Substitutions in a minibinder against Bartonella PhoE

Target, the broad specificity phosphatase PhoE from Bartonella: MAEIIIMTHGMTRAEQRGIFPGNESLDSDVLLPEKFSVQKGMNVVCANLTSSIRTVELLGLDFKIDFSIPVIDYGHWQRKALKELANEEEDELEQWLSDPYSAPHGGTSFKTLYDKTVDWLEQANYAEPTLIVADANFLRMVMIDVLKAPLSSLFKIDIAPLTSIKFVKRHDHSKISLFPSNIE

Starting minibinder, 93 residues: MSIEEVLEQNSEKTEYEKDMLEVIIRLAKRRFKKLVKELKEDDDYEGLSDEEIKEKAYQKVLKRFDRLLAVIDKFFPDEDAKQKFLEKQIKNN

In silico complex, binder last:
Amino acid sequence: MAEIIIMTHGMTRAEQRGIFPGNESLDSDVLLPEKFSVQKGMNVVCANLTSSIRTVELLGLDFKIDFSIPVIDYGHWQRKALKELANEEEDELEQWLSDPYSAPHGGTSFKTLYDKTVDWLEQANYAEPTLIVADANFLRMVMIDVLKAPLSSLFKIDIAPLTSIKFVKRHDHSKISLFPSNIE
Amino acid sequence: MSIEEVLEQNSEKTEYEKDMLEVIIRLAKRRFKKLVKELKEDDDYEGLSDEEIKEKAYQKVLKRFDRLLAVIDKFFPDEDAKQKFLEKQIKNN
């Protein structure tokens, strides 16, 4: 597989409003990072998420939606205010926050998302270097699999919006490459 | 330091992040109160003072929530500040 760069989508309205995620678009004030550039002819795909689609649109790139990229479904918690959910389903929220195998919302557990991401990494076969725009949870699961870390590592990985990380797969290993994001 | 003061010192965080801090502390306090009640009724803990029971309950919360409490590291300059805050908000409030 050729090298992939995974970029997280821009800041969403849900994050700005304290709403549990439900496929919201980008916040109106999102700006592209000044130092991000895409090589001419690079293959560009995004997850099937409004935030990912809007991010590639703002980049001004030709792209395709790759429906095989796993996305998390938050079930009946979508678009609920986090504080209201804490009042209405306090035990369920504690369970979800403590146990990545749980899905009290009725959607996708972090464990299920991880398993789908592992399967995706095994099946993905891009012929050319590819930019993938997706959510932070997908990027976390890719990092965890590449590093062979425990799933609980997801709680230790903070990823800002519009963060890019390169992954290089070889015969006997995978490598994570980080780039400077200095502003001049 | 109060939760309001911590939130004021972290005004650049998103509303989701700030709400998550409040929710995590609320859940930890709720769990602490439940454990204190349970330990007071547990024969294995008979004879402990109220303060000894609270300390045991607090340590159980820290262990149960250890991964979740790491999520809020970003609100504190160091571990000492975080631990003083947690003790005040969970055990002593």
């Amino acid at each position: 597989m050729a090298e992939i760069i995974i970029m997280t989508h821009g800041m969403t309205r849900a994050e700005q409003r304290g709403i549990f995620p439900g496929n919201e678009s980008l916040d109106s004030d999102v700006l592209l990072p000044e130092k991000f550039s895409v090589q001419k002819g690079m293959n560009v795909v995004c997850a099937n998420l409004t935030s990912s689609i809007r991010t590639v649109e703002l980049l001004g790139l030709d792209f395709k939606i790759d429906f095989s990229i796993p996305v998390i479904d938050y079930g009946h918690w979508q678009r609920k205010a986090l504080k209201e959910l804490a009042n209405e389903e306090e035990d369920e929220l504690e369970q979800w926050l403590s146990d990545p195998y749980s899905a009290p919302h009725g959607g996708t557990s972090f464990k299920t998302l991880y398993d789908k991401t592992v399967d995706w990494l095994e099946q993905a076969n891009y012929a050319e270097p590819t930019l993938i725009v997706a959510d932070a949870n997908f990027l976390r699961m890719v990092m965890i699999d590449v590093l062979k870390a425990p799933l609980s590592s997801l709680f230790k990985i903070d990823i800002a919006p519009l963060t890019s990380i390169k992954f290089v797969k070889r015969h006997d290993h995978s490598k994570i490459s980080l780039f400077p994001s200095n502003i001049e | 330091m109060s939760i309001e003061e911590v939130l004021e010192q972290n005004s650049e965080k998103t509303e989701y992040e700030k709400d998550m801090l409040e929710v995590i502390i609320r859940l930890a306090k709720r769990r602490f109160k439940k454990l204190v009640k349970e330990l007071k009724e547990d024969d294995d803990y008979e004879g402990l003072s109220d303060e000894e029971i609270k300390e045991k309950a607090y340590q159980k919360v820290l262990k149960r929530f250890d991964r979740l409490l790491a999520v809020i590291d970003k609100f504190f300059p160091d571990e000492d500040a975080k631990q003083k805050f947690l003790e005040k908000q969970i055990k002593n409030n």

The binder meets the site mainly through its second and third helices. Helix 2 runs from target residues E15 to I19, past the hydrophobic L82, L93 and L97, to the acidic E90, D91 and E94. Helix 3 also reaches E94 and L97, along with S152, F155 and D158. All structures and binding outcomes here come from computation, and none from an assay. Each mutant carries one binder substitution and is compared with the template, the best design so far.

1. Would the L68M mutant bind better or worse than the template? Prediction: better. On binder helix 3, L68 rests against target L97, while methionine keeps that contact and also reaches E94 and S98. Its longer, more flexible side chain probably fits this surface more fully. L68M enters the template.

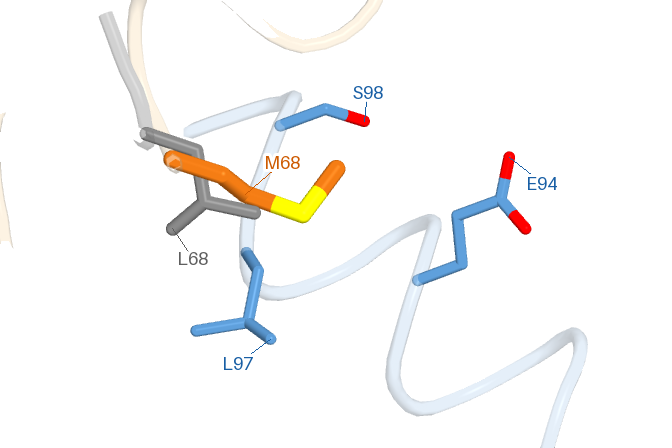
L68M beside target E94, L97 and S98, with the old side chain in gray, the new one in orange and target residues in blue. Each close-up shows one of several predicted models, with close polar atoms joined by dashes; only those that persist from model to model count as bonds in the text.

2. What does K34R do to the strength of the complex? Prediction: nothing notable. K34, on binder helix 2, has no lasting contact with the target, whereas arginine forms a salt bridge with target D91. An ion pair at the rim may gain little over leaving both charges in water. The template keeps K34.

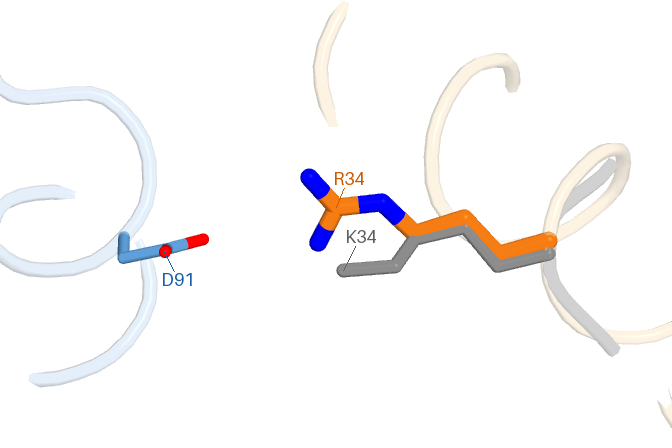
K34R with target D91.

3. Would E22I make a stronger or a weaker candidate? Prediction: neither; it seems equivalent. Isoleucine on helix 2 gives up the glutamate's salt bridge with target K83 and only grazes that lysine. Binder M68 also loses touch with target E94. Neither contact appears essential, and E22 stays.

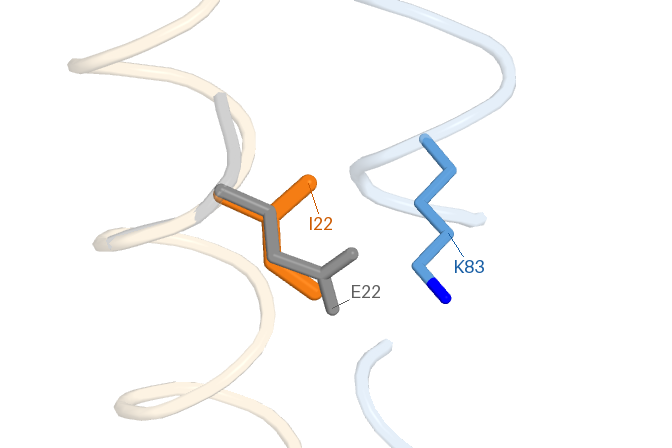
E22I with target K83.

4. After E22A, how well does the binder bind? Prediction: probably about as well as before. Alanine removes the same salt bridge with target K83 and makes no steady contact of its own. Together with E22I, this suggests that neither charge nor bulk matters much here. The template is unchanged.

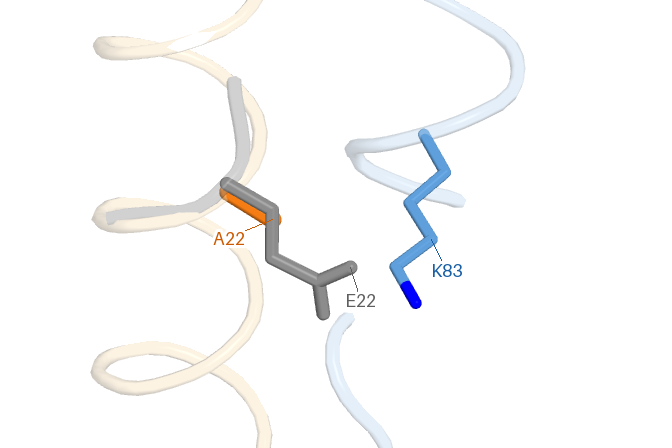
E22A with target K83.

5. How does Y16W change affinity for the target? Prediction: it probably raises it. Y16, early in binder helix 2, lies against target E15, G18, I19 and L82, and its backbone hydrogen-bonds to that of E15. Tryptophan preserves all this and extends to target F20, while binder V71 gains contact with target F155. The larger ring plausibly buries more hydrophobic surface. Y16W joins L68M in the template.

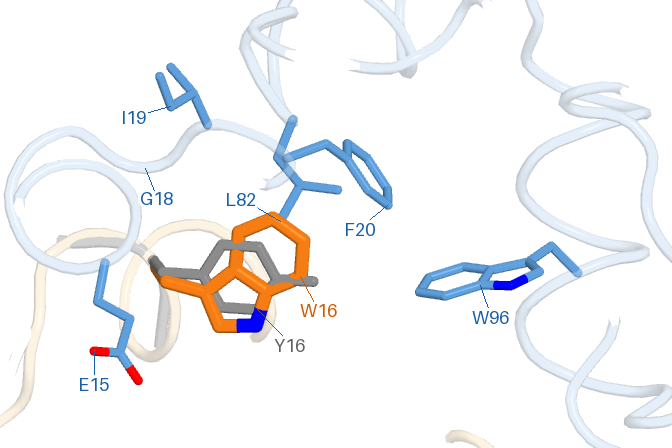
Y16W among target E15, G18, I19, F20, L82 and W96.

6. Would the R31L mutant bind better or worse than the template? Prediction: neither; about the same. Leucine on helix 2 loses the arginine's salt bridge with target E94 and finds no regular partner. Binder R26 gains a hydrogen bond to the backbone of target A86, while binder V23 and L27 lose some packing. The bridge may be dispensable because other binder arginines also pair with E94. R31 stays.

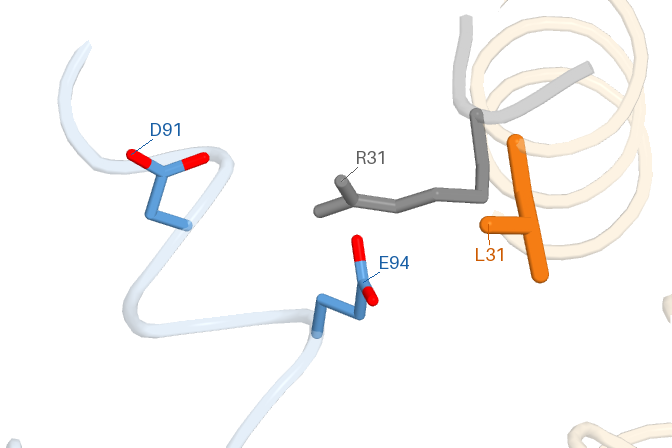
R31L near target D91 and E94.

7. What does R67F do to the strength of the complex? Prediction: it strengthens it. On helix 3, R67 touches target S152 and F155 and hydrogen-bonds to the backbone of S98. Phenylalanine gives up that bond but nestles among S98, P100, F110, S152, L154 and F155. This largely nonpolar patch probably suits an aromatic ring better than a charged group. Elsewhere, binder I24 meets target L97, R31 lies against target E94, and the backbone of R64 hydrogen-bonds to target S98. R67F is carried forward.

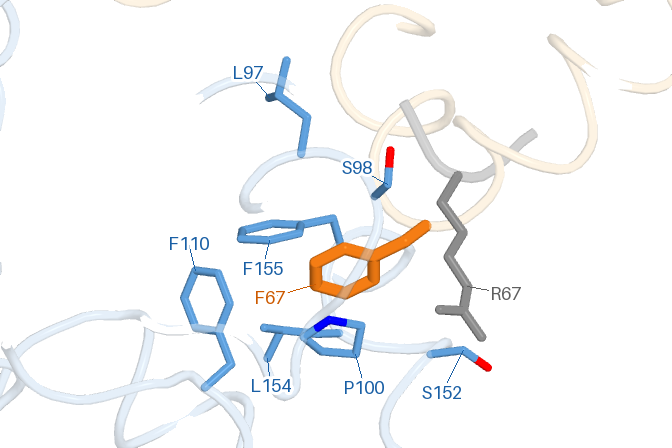
R67F among target L97, S98, P100, F110, S152, L154 and F155.

8. Would K74R make a stronger or a weaker candidate? Prediction: neither; the two seem equivalent. Both residues form a salt bridge from helix 3 to target D158, and arginine also leans against it. With the same charge pairing, the extra contact appears to add little. K74 stays.

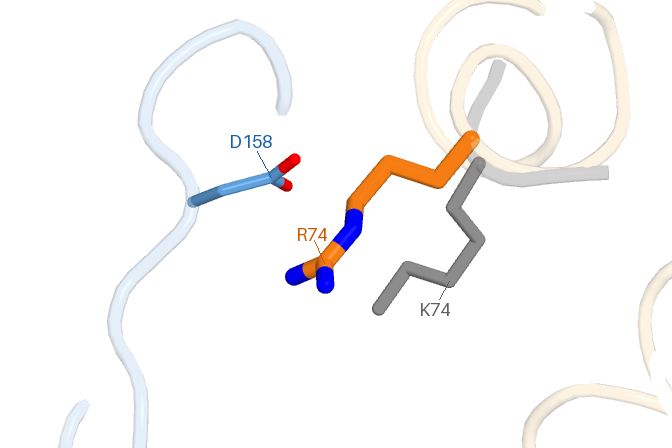
K74R with target D158.

9. After K56E, how well does the binder bind? Prediction: probably about as well as before. This helix 3 position has no steady target contact as either lysine or glutamate, which likely explains why reversing its charge is tolerated. The template keeps K56.

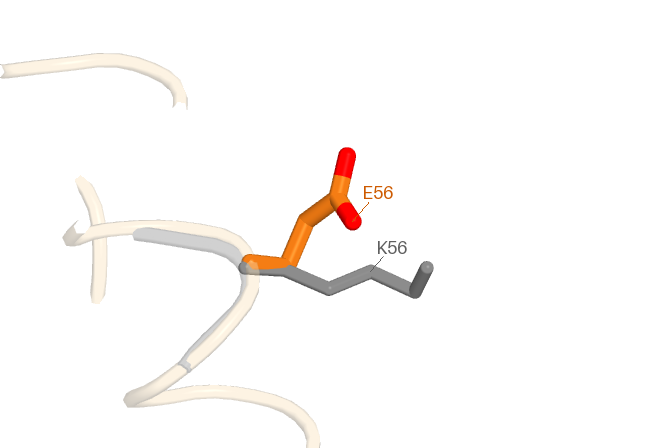
K56E, with no target residue close enough to be drawn.

10. How does E17Q change affinity? Prediction: it probably leaves it unchanged. Although position 17 follows W16 in binder helix 2, neither glutamate nor glutamine engages the target, so removing the charge disturbs no pairing across the interface. E17 stays.

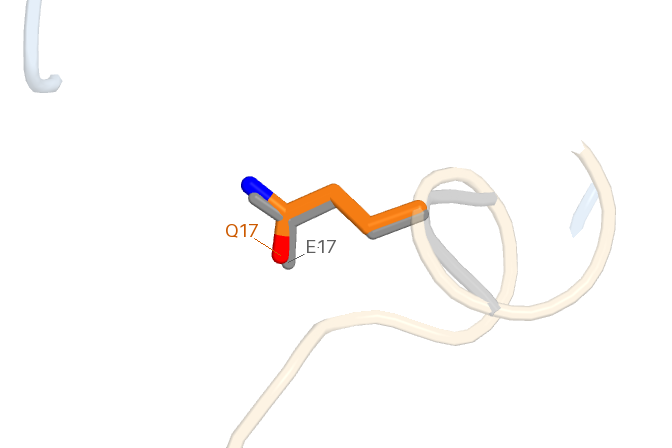
E17Q, with no target residue within drawing range.

11. Would the F65P mutant bind better or worse than the template? Prediction: worse. F65, on helix 3, covers target E94 and L97, whereas proline merely brushes S98. Binder F67 picks up target L97, but binder V23, L27 and R31 lose packing against target K83, L93 and E94, respectively. Proline removes the aromatic ring and lacks the backbone NH that a helix needs, so lost packing and a distorted helix could both contribute. F65 is retained.

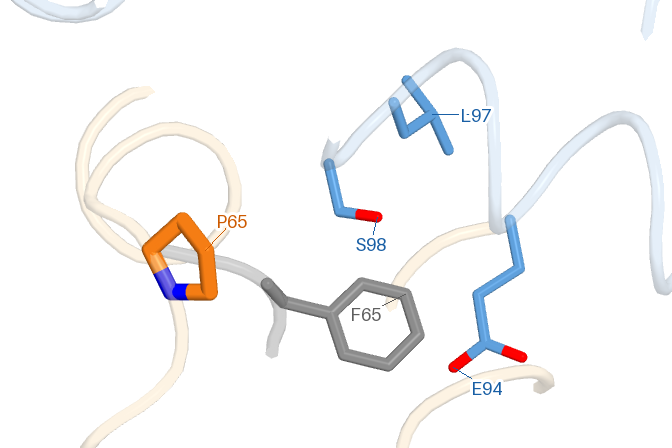
F65P beside target E94, L97 and S98.

12. What does T14S do to the strength of the complex? Prediction: nothing notable. In the loop before binder helix 2, threonine and serine both touch target M11 and E15. The threonine's extra methyl group thus seems unnecessary. The template keeps T14.

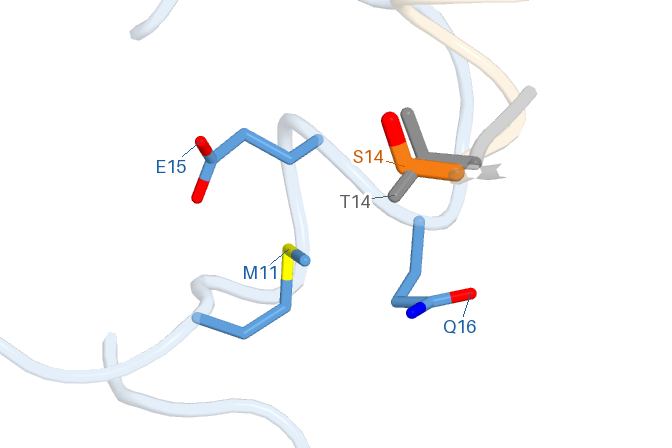
T14S near target M11, E15 and Q16.

13. Would E15Q in the binder make a stronger or a weaker candidate? Prediction: neither; it looks equivalent. At the start of helix 2, glutamine keeps the backbone hydrogen bond with target E15 and the packing against target Q16 and R17, and adds G18. A bond between backbones needs no side-chain charge, which may explain the tolerance. Binder E15 stays.

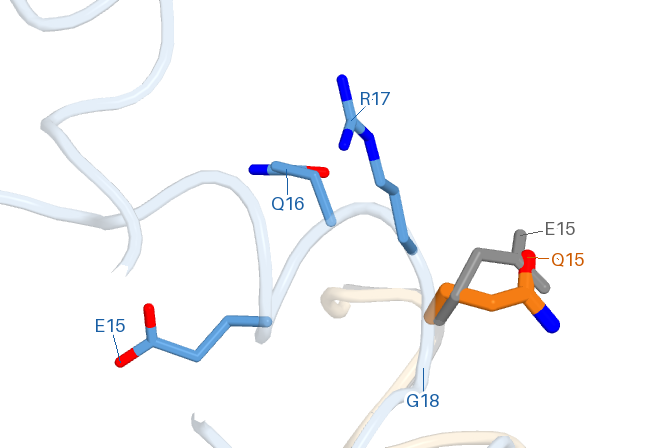
Binder E15Q beside target E15, Q16, R17 and G18.

14. After M20E, how well does the binder bind? Prediction: probably far less well than before. M20, on helix 2, spans target L82 and L97, but glutamate holds only L82. Binder V23, I24 and R31 also lose packing against target L93, L97 and E94, respectively, while binder E15 gains target G18. A carboxylate among leucines would shed water without finding a charged partner, and this probably loosens the hydrophobic center of the interface. M20 is retained.

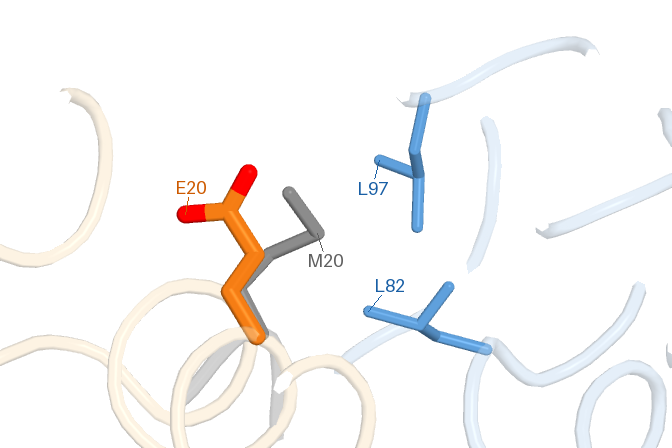
M20E with target L82 and L97.

15. How does K74V change affinity? Prediction: it probably leaves it unchanged. Valine cannot form the lysine's salt bridge with target D158 and scarcely reaches that residue. Since lysine, arginine and valine fare alike, this pairing on helix 3 appears to contribute little. K74 stays.

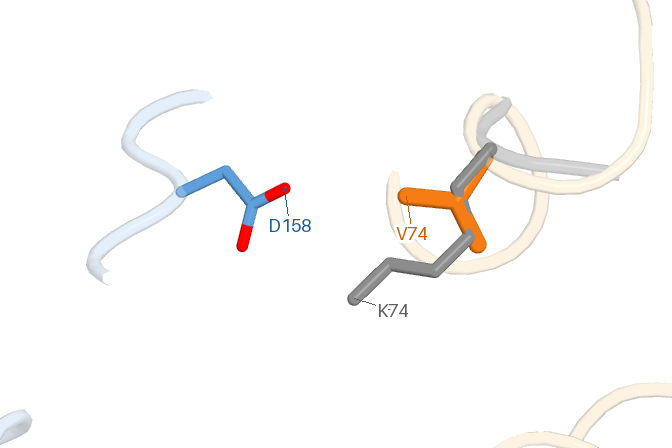
K74V with target D158.

16. Would K34R bind better or worse on the present template, which now includes W16 and F67? Prediction: neither; about the same. K34 now makes glancing contact with target D91, and arginine again turns this into a salt bridge. As in mutant 2, the added pair seems to bring no advantage, and K34 stays.

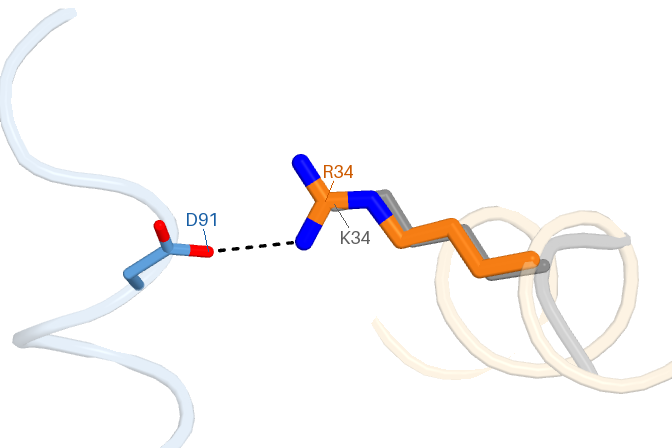
K34R on the updated template, with target D91.

17. What does R30K do to the strength of the complex? Prediction: nothing notable. From helix 2, R30 forms salt bridges with target E90, D91 and E94. Lysine keeps only its packing and bridge with E90, and binder R31 stops packing against E94. A positive charge facing this acidic patch may suffice without the arginine's wider network. The template keeps R30.

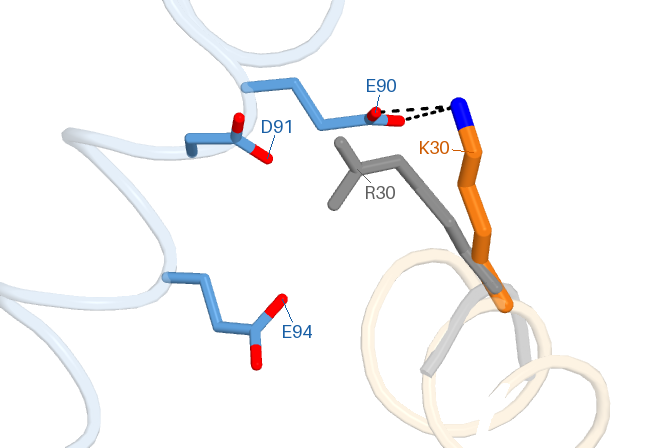
R30K facing target E90, D91 and E94.

The best design overall combines L68M, Y16W and R67F. It is predicted to bind far better than the starting design, and its interface is modelled with confidence.

Final sequence: MSIEEVLEQNSEKTEWEKDMLEVIIRLAKRRFKKLVKELKEDDDYEGLSDEEIKEKAYQKVLKRFDFMLAVIDKFFPDEDAKQKFLEKQIKNN

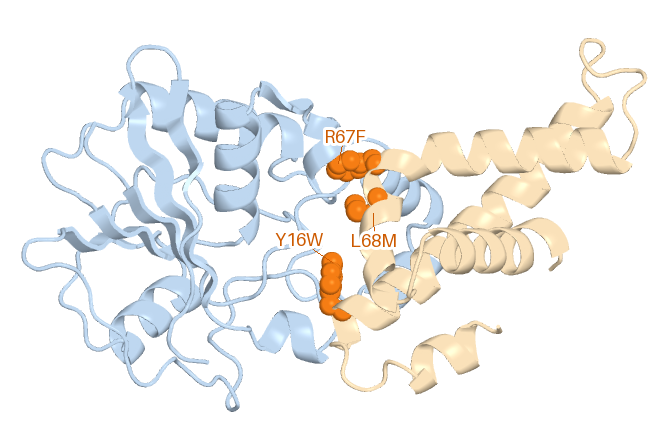
The final complex, with the target in pale blue, the binder in pale orange and side chains that differ from the start as orange spheres.

For this target, the predictions favor fuller hydrophobic packing. On binder helix 2, they favor a large aromatic at position 16, against target I19, F20 and L82, and a nonpolar side chain such as methionine at 20, between target L82 and L97. On helix 3, they favor phenylalanine at 65, over target E94 and L97, and phenylalanine at 67, in the patch formed by target P100, F110, L154 and F155. Methionine is preferred to leucine at 68, where it lies against target W96, L97 and F155 in the final model.

The charged rim is more forgiving. Salt bridges from binder positions 22, 30, 31 and 74 can be removed or reduced one position at a time with little predicted effect, and adding one at 34 brings no clear gain, though removing several together is untested. The changes to avoid, by these predictions, are proline within helix 3 at position 65, a return to arginine at 67 and, above all, an acidic side chain at 20.